# Designing a Small Binder for ClpS

How can a small protein grip a surface that mixes oil with charge? This largely helical face of the bacterial Clp protease adaptor ClpS sets aromatic rings among acidic and hydroxyl groups. Burying a ring releases water favorably, but burying a polar group is costly unless it finds a partner.

All structures and outcomes here come from computation, not from experiment.

Target: MNSGWETYSPVVDEQTKTEKSPSDSTTLDSPMRVILFNDDIHTFDEVIAQLIKATGCTSSKAEALAWEVHTTGKAVCYEGELSECLRVSGVLEEIGLHTQIEP

Starting binder, 77 residues: GPPAASDYAYGMRKPMPEALEVVRAALRRLIAQEPKNPELLRIRREARRLLAEIDRLSRRELMRRVMSIRRRFLRAQ

Predicted structure:
């Protein structure tokens, strides 16, 4: 338990959830990662546009990610807390891209 | 925001420097493999040629060359 810096007194009402710690985006080991997989269906331009939409990255970064996916088969396209990774994955999958979220 | 002029002309432009480094790394990995048959030797030769020309290619030209090499490489494995 910590003290001082956390002045919280003990009485916790019906919200007694243990803080989910570090298995979120700021986890003890690493943030969660969204992996984008290559496919033979989508054009480069479609992938780039969707990466920008999902992650807010620059077009330069999106182009580099698309090339990495194409040349290596997959790439980490986003790192962050789980809820953000779920959002990003959802946006990518709106057009049928395949993704996976990993610690 | 509104589409920038570069979006619809993207294939005609040169690849961004970061993207070029990704492609160079992939070509170097392929070139480093010892070819076990004549087709893989021809593919390595083409990859070397592409690597030497890479800074002079448009995005479309680079994509076409890389896709050809990738397709041939996977088939020849």
């Amino acid at each position: 338990m910590n003290s001082g810096w956390e002045t919280y007194s003990p009485v916790v009402d019906e919200q007694t959830k243990t803080e989910k710690s570090p298995s979120d985006s700021t986890t003890l080991d690493s943030p969660m990662r969204v992996i984008l997989f290559n496919d033979d269906i989508h054009t480069f331009d479609e992938v780039i546009a969707q990466l920008i939409k999902a992650t807010g990255c620059t077009s330069s970064k999106a182009e580099a990610l698309a090339w990495e996916v194409h040349t290596t088969g997959k790439a980490v396209c986003y790192e962050g807390e789980l809820s953000e990774c779920l959002r990003v994955s959802g946006v990518l999958e709106e057009i049928g891209l395949h993704t996976q979220i990993e610690p | 925001g509104p589409p920038a002029a570069s979006d619809y002309a993207y294939g005609m432009r040169k690849p961004m420097p970061e993207a070029l480094e990704v492609v160079r790394a992939a070509l170097r990995r392929l070139i480093a493999q010892e070819p076990k048959n004549p087709e893989l030797l021809r593919i390595r030769r083409e990859a070397r040629r592409l690597l030497a020309e890479i800074d002079r290619l448009s995005r479309r030209e680079l994509m076409r060359r890389v896709m050809s090499i990738r397709r041939r490489f996977l088939r020849a494995q």

The starting binder cannot be placed reliably on the target. Edits always refer to the binder, and each design is compared with the parent, the best design so far.

## M16Y/V66T

What do a loop tyrosine and a helix 4 threonine offer?

Prediction: A gain in silico, making this the parent. A defined complex appears, with Y16 against target S59, S60 and E63, its backbone hydrogen-bonded to E63. T66 touches target W5 and W67, and its hydroxyl, which valine lacks, can account for a hydrogen bond to H70. Either edit could be responsible.

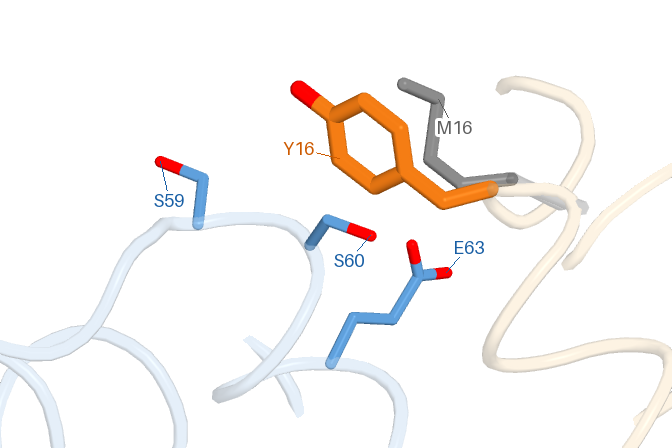
M16Y near target S59, S60 and E63, with the old side chain overlaid in gray, the new one orange and target residues blue. The close-ups each come from a single predicted structure, whose polar contacts are dashed; the description keeps to bonds found in a majority of the models.

## M63L/F73Y

Does helix 4 accept two conservative replacements?

Prediction: A large loss in silico, with no dependable binding mode, so the parent stays. M63 had rested on target F44, and F73 on target W5 and E6. Leucine's branching or tyrosine's added hydroxyl may fit poorly.

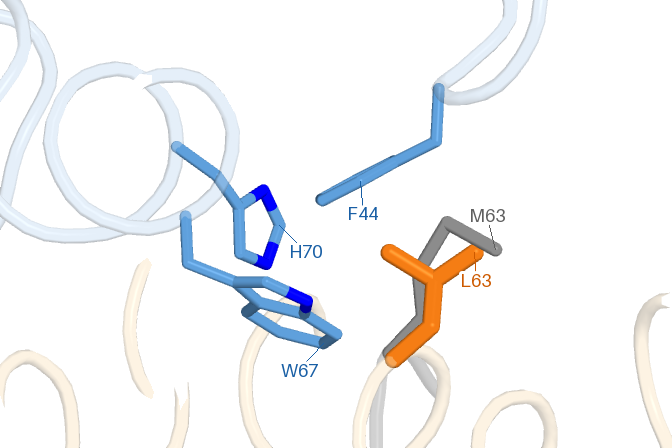
M63L superimposed on the parent complex near target F44, W67 and H70.

## Y16P/L41R

What follows from proline in the loop and arginine in helix 3?

Prediction: Binding is predicted to strengthen greatly, and both edits are kept. P16 still touches target S60 and E63, but gives up S59 and the backbone hydrogen bond. Binder Y10 now hydrogen-bonds to target E63, while binder R59 loses its salt bridge to target D45. Proline may steady the loop, though position 41, which stays clear of the target, could contribute indirectly.

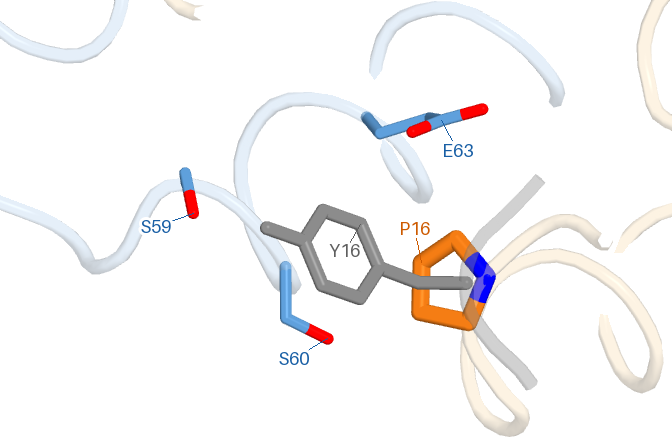
Y16P beside target S59, S60 and E63.

## P3G/T66V

What if the N-terminal loop takes glycine and position 66 returns to valine?

Prediction: The design underperforms in silico and is dropped. Position 3 makes no lasting contact either way. V66 still touches target W5 and W67 but loses the hydrogen bond to H70, a plausible cost. Elsewhere, binder R29 trades target T72 for S3, and binder A19 leaves target W67.

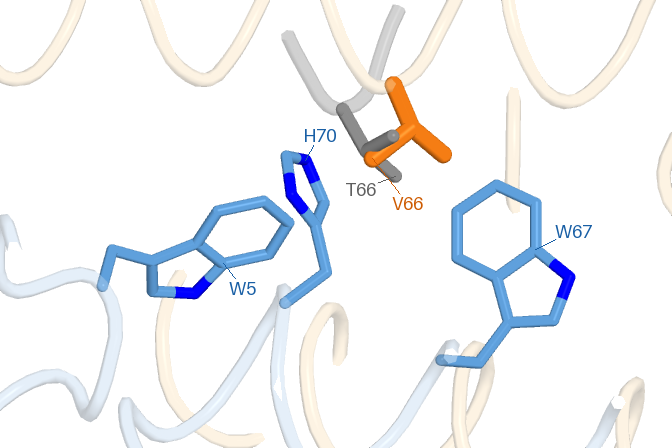
T66V among target W5, W67 and H70.

## R59L/F73M/L74Q

Can helix 4 exchange a charge, a ring and a leucine?

Prediction: Binding is predicted to weaken sharply, so the parent stands. The binder's placement becomes uncertain. Leucine cannot reproduce R59's salt bridge to target E63, and methionine replaces the ring that met target W5. L74 had only grazed target N2, S3 and G4, making it a less likely cause.

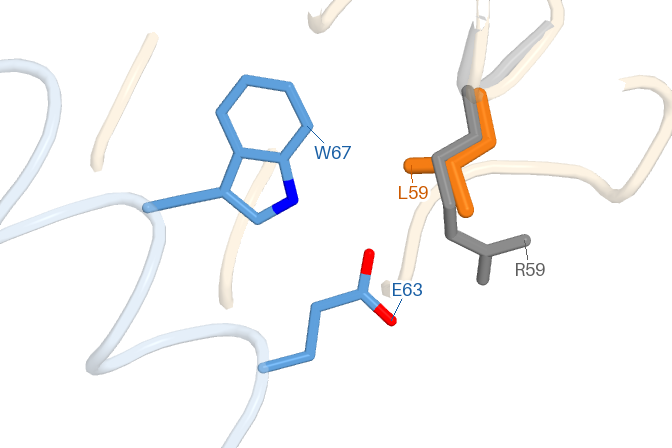
R59L overlaid on the parent complex beside target E63 and W67.

## Y10F/V22L

What happens when helix 1 loses a hydroxyl and helix 2 gains a carbon?

Prediction: A large predicted loss, with no settled complex, and neither edit is kept. Phenylalanine lacks the hydroxyl that Y10 can offer target E63. Leucine may also crowd the spot where V22 meets target W67 and E68.

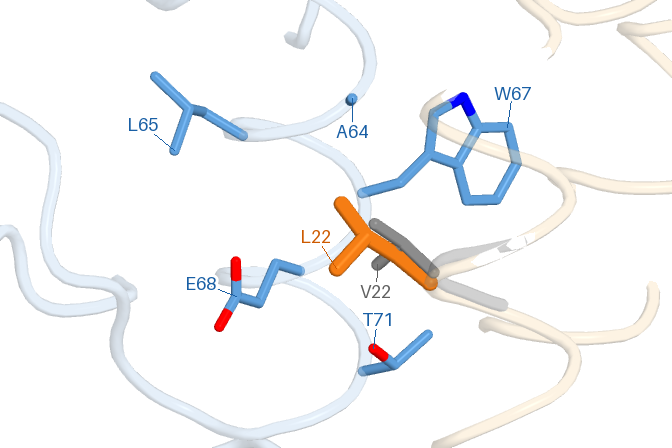
V22L superimposed on the parent complex near target A64, W67 and E68.

## D7S/M12Q

How does helix 1 respond to two neutral polar residues?

Prediction: The pair is predicted to boost binding and joins the parent. D7 had sat near target D45, negative against negative, so serine probably relieves repulsion. Neither S7 nor Q12 holds a steady contact, and M12 had none either.

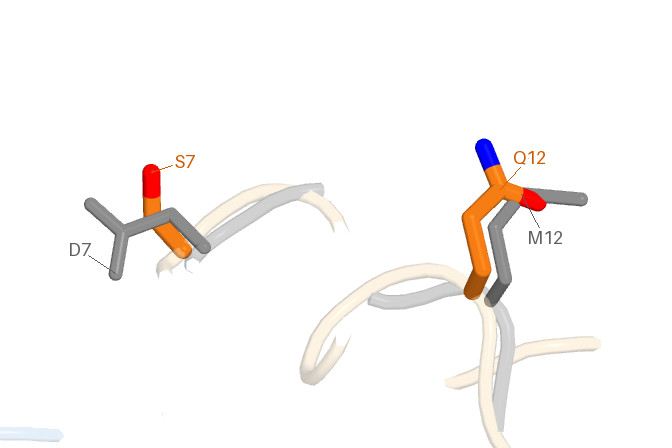
D7S/M12Q, with no target residue close enough to be drawn.

## L30K/T66A

Is there a place for lysine in helix 2 and alanine in helix 4?

Prediction: This design is predicted to bind far more weakly and is discarded. No reliable arrangement emerges. Both L30 and T66 had touched target W5. Lysine brings charge to that nonpolar contact, while alanine is smaller than threonine and cannot replace its hydrogen bond to target H70.

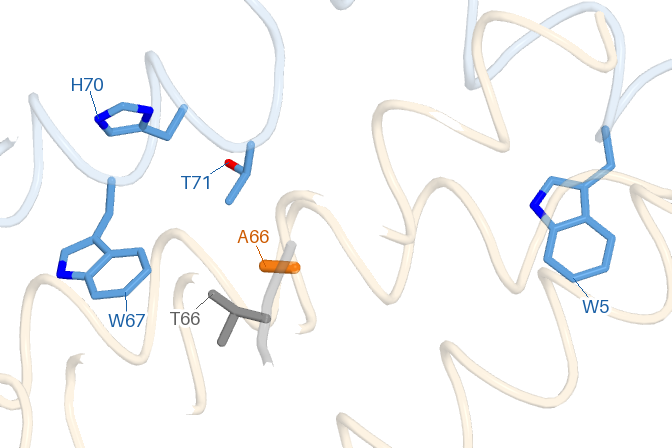
T66A overlaid on the parent complex near target W5, W67 and H70.

## A19P/V23N

What do proline and asparagine do in helix 2?

Prediction: They are predicted to diminish binding, and the parent remains. A19 had touched target E63, A64 and W67, and V23 also met W67. The binder now sits differently, with P19 on target H98 and N23 against target Q100 and I101, hydrogen-bonding to the latter's backbone. These contacts apparently fail to repay leaving the tryptophan.

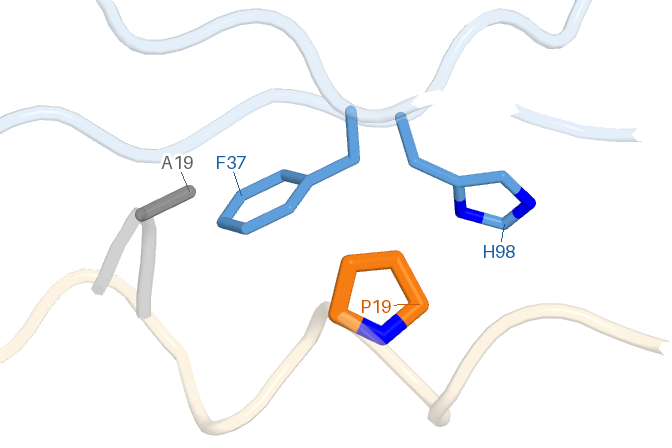
A19P near target F37 and H98, with the old binder superimposed on the new arrangement.

## P15R/F73K

Does this acidic target welcome positive charges in the loop and helix 4?

Prediction: The design underperforms badly in silico and is set aside. Its position on the target is unresolved. P15 had only brushed target E63 and W67, but may have shaped the loop. K73 removes the aromatic partner of target W5.

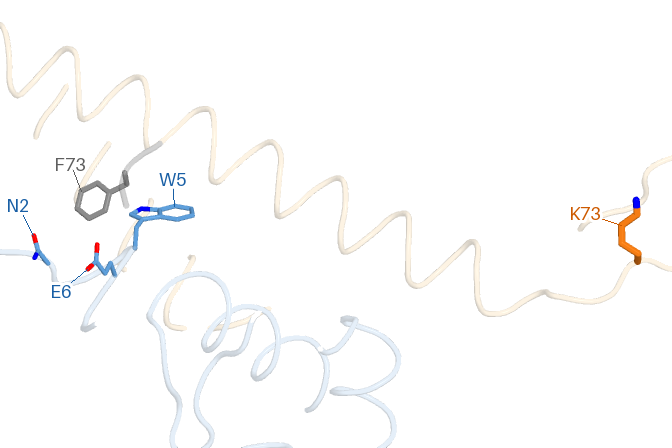
F73K overlaid on the parent complex near target N2, W5 and E6.

## L62W/M67T

How does helix 4 fare with one larger and one shorter side chain?

Prediction: A steep predicted loss leaves the parent in place. No convincing complex forms. Tryptophan may be too bulky where L62 met target W67, and threonine may be too short to reach target H70 as M67 did.

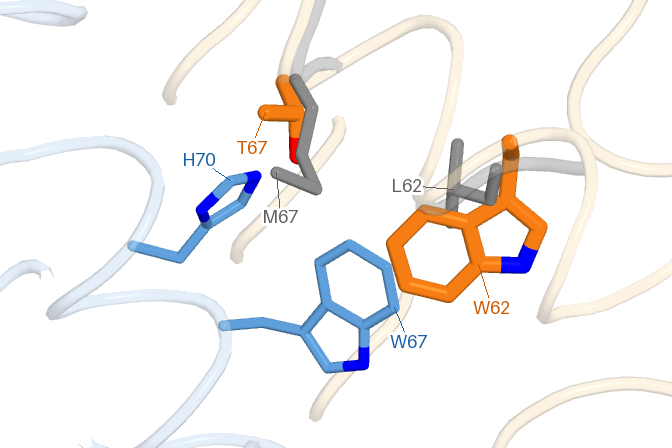
L62W/M67T superimposed on the parent complex beside target W67 and H70.

## K14P/A26Y/M67E

What comes of a loop proline, a helix 2 tyrosine and a helix 4 glutamate?

Prediction: The design outperforms the parent in silico and replaces it. The binder shifts. Y26 keeps alanine's contact with target T71 but not its backbone hydrogen bond to W5. E67 hydrogen-bonds to target H70, which M67 merely touched, perhaps compensating as binder T66 loses that bond. Binder A19 also leaves target W67, and binder R70 loses its salt bridge to target D40. Position 14 stays off the interface, and no edit can be credited alone.

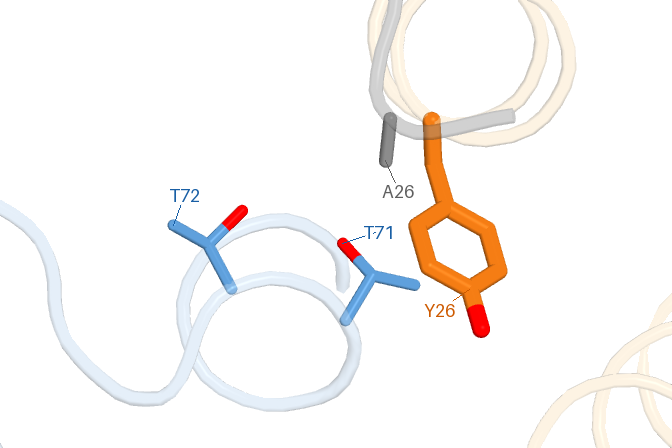
A26Y beside target T71 and T72.

## G11A/M63F

Do a methyl group in helix 1 and a ring in helix 4 matter?

Prediction: Modelled binding is essentially unchanged, so the parent is retained. Position 11 makes no regular contact either way. F63 touches target F44 and W67 just as M63 does, suggesting that either can cover this aromatic patch.

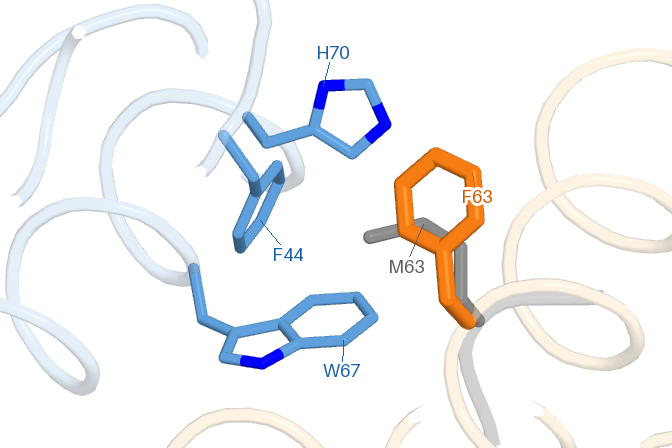
M63F near target F44, W67 and H70.

## A19Y/Y26Q/M63F

What if that phenylalanine accompanies two changes in helix 2?

Prediction: Binding is predicted to diminish greatly, and the design is dropped. It has no dependable placement. F63, the partner for target F44 and W67, was just tolerated, so suspicion falls on helix 2. Tyrosine may not fit where A19 meets target E63, and glutamine removes the ring lying on target T71.

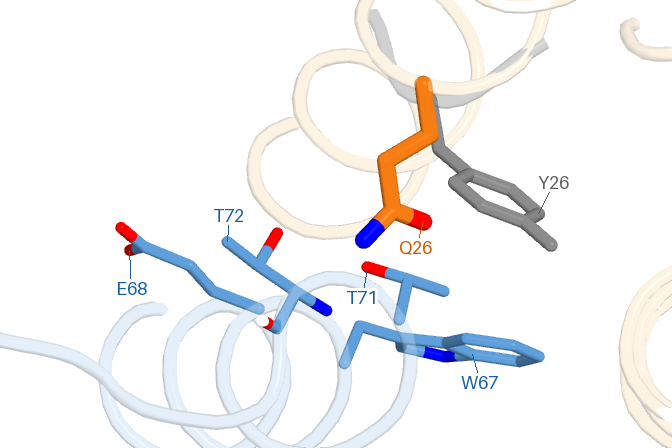
Y26Q overlaid on the parent complex near target W67, E68, T71 and T72.

## Y26R/R29L/R70L

What happens when helix 2 moves an arginine and helix 4 swaps one for leucine?

Prediction: A large predicted loss, with no clear binding mode, and the parent holds. R26 puts charge where tyrosine met target T71. Leucine cannot supply R29's hydrogen bond to target T72, and it shortens the side chain with which R70 reached target H70.

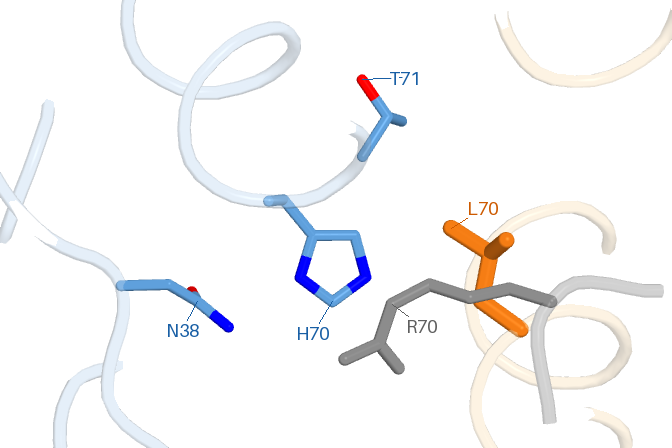
R70L near target N38, H70 and T71.

## V22M/R29N/L62Q

Can methionine and asparagine in helix 2 work with glutamine in helix 4?

Prediction: The design is predicted to bind much more weakly and is not kept. It finds no trustworthy position. Methionine may overfill V22's place against target A64, W67 and E68. Asparagine may fall short of R29's partner, target T72, and glutamine brings polarity where L62 covered target W67.

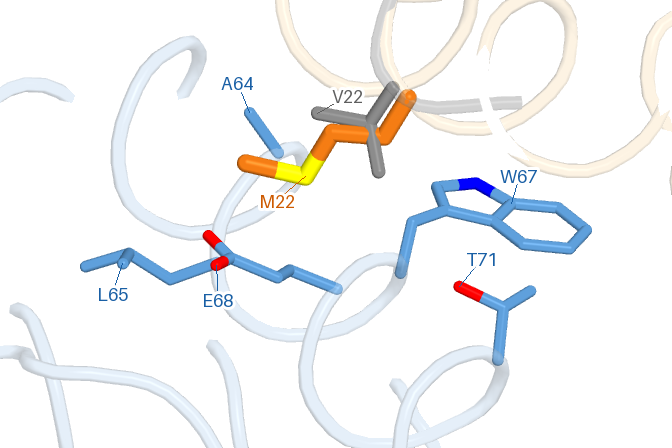
V22M superimposed on the parent complex near target A64, W67 and E68.

## What does this target want?

The best design carries D7S/M12Q/K14P/M16P/A26Y/L41R/V66T/M67E. It far outperforms the start in silico, and its interface is modelled with confidence.

Final binder: GPPAASSYAYGQRPPPPEALEVVRAYLRRLIAQEPKNPELRRIRREARRLLAEIDRLSRRELMRRTESIRRRFLRAQ

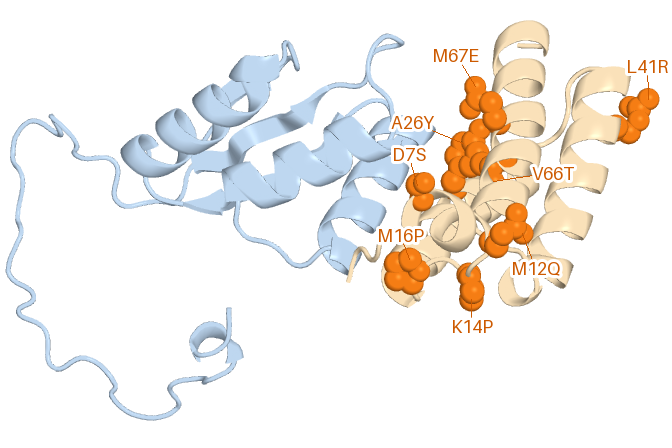
The final complex, with the target pale blue, the binder pale orange and side chains that differ from the start as orange spheres.

The predictions favor modestly sized, mostly nonpolar side chains around target W67, supplied by binder V22, V23, L62, M63 and T66. Position 63 also covers target F44 and accepts methionine or phenylalanine. Compact binder P16 and A19 lie against target E63, and binder Y26 rests on target T71.

Around this core, the predictions favor matched polar groups. Binder Y10 offers target E63 a hydrogen bond, and binder R59 offers it a positive charge. Binder E18 hydrogen-bonds to the backbone of target K61, and binder R29 to target T72. Binder E67 bonds to target H70, with binder R70 alongside.

Because edits came in groups, the cautions are inferences. The predictions argue against an acid near target D45, extra bulk at binder positions 19, 22 and 62, polar replacements at 23 and 62, and loss of the hydrogen-bonding side chains at 10, 29 and 59. They also favor keeping binder F73, since every design replacing it fares far worse in silico, although it is not among the final contacts.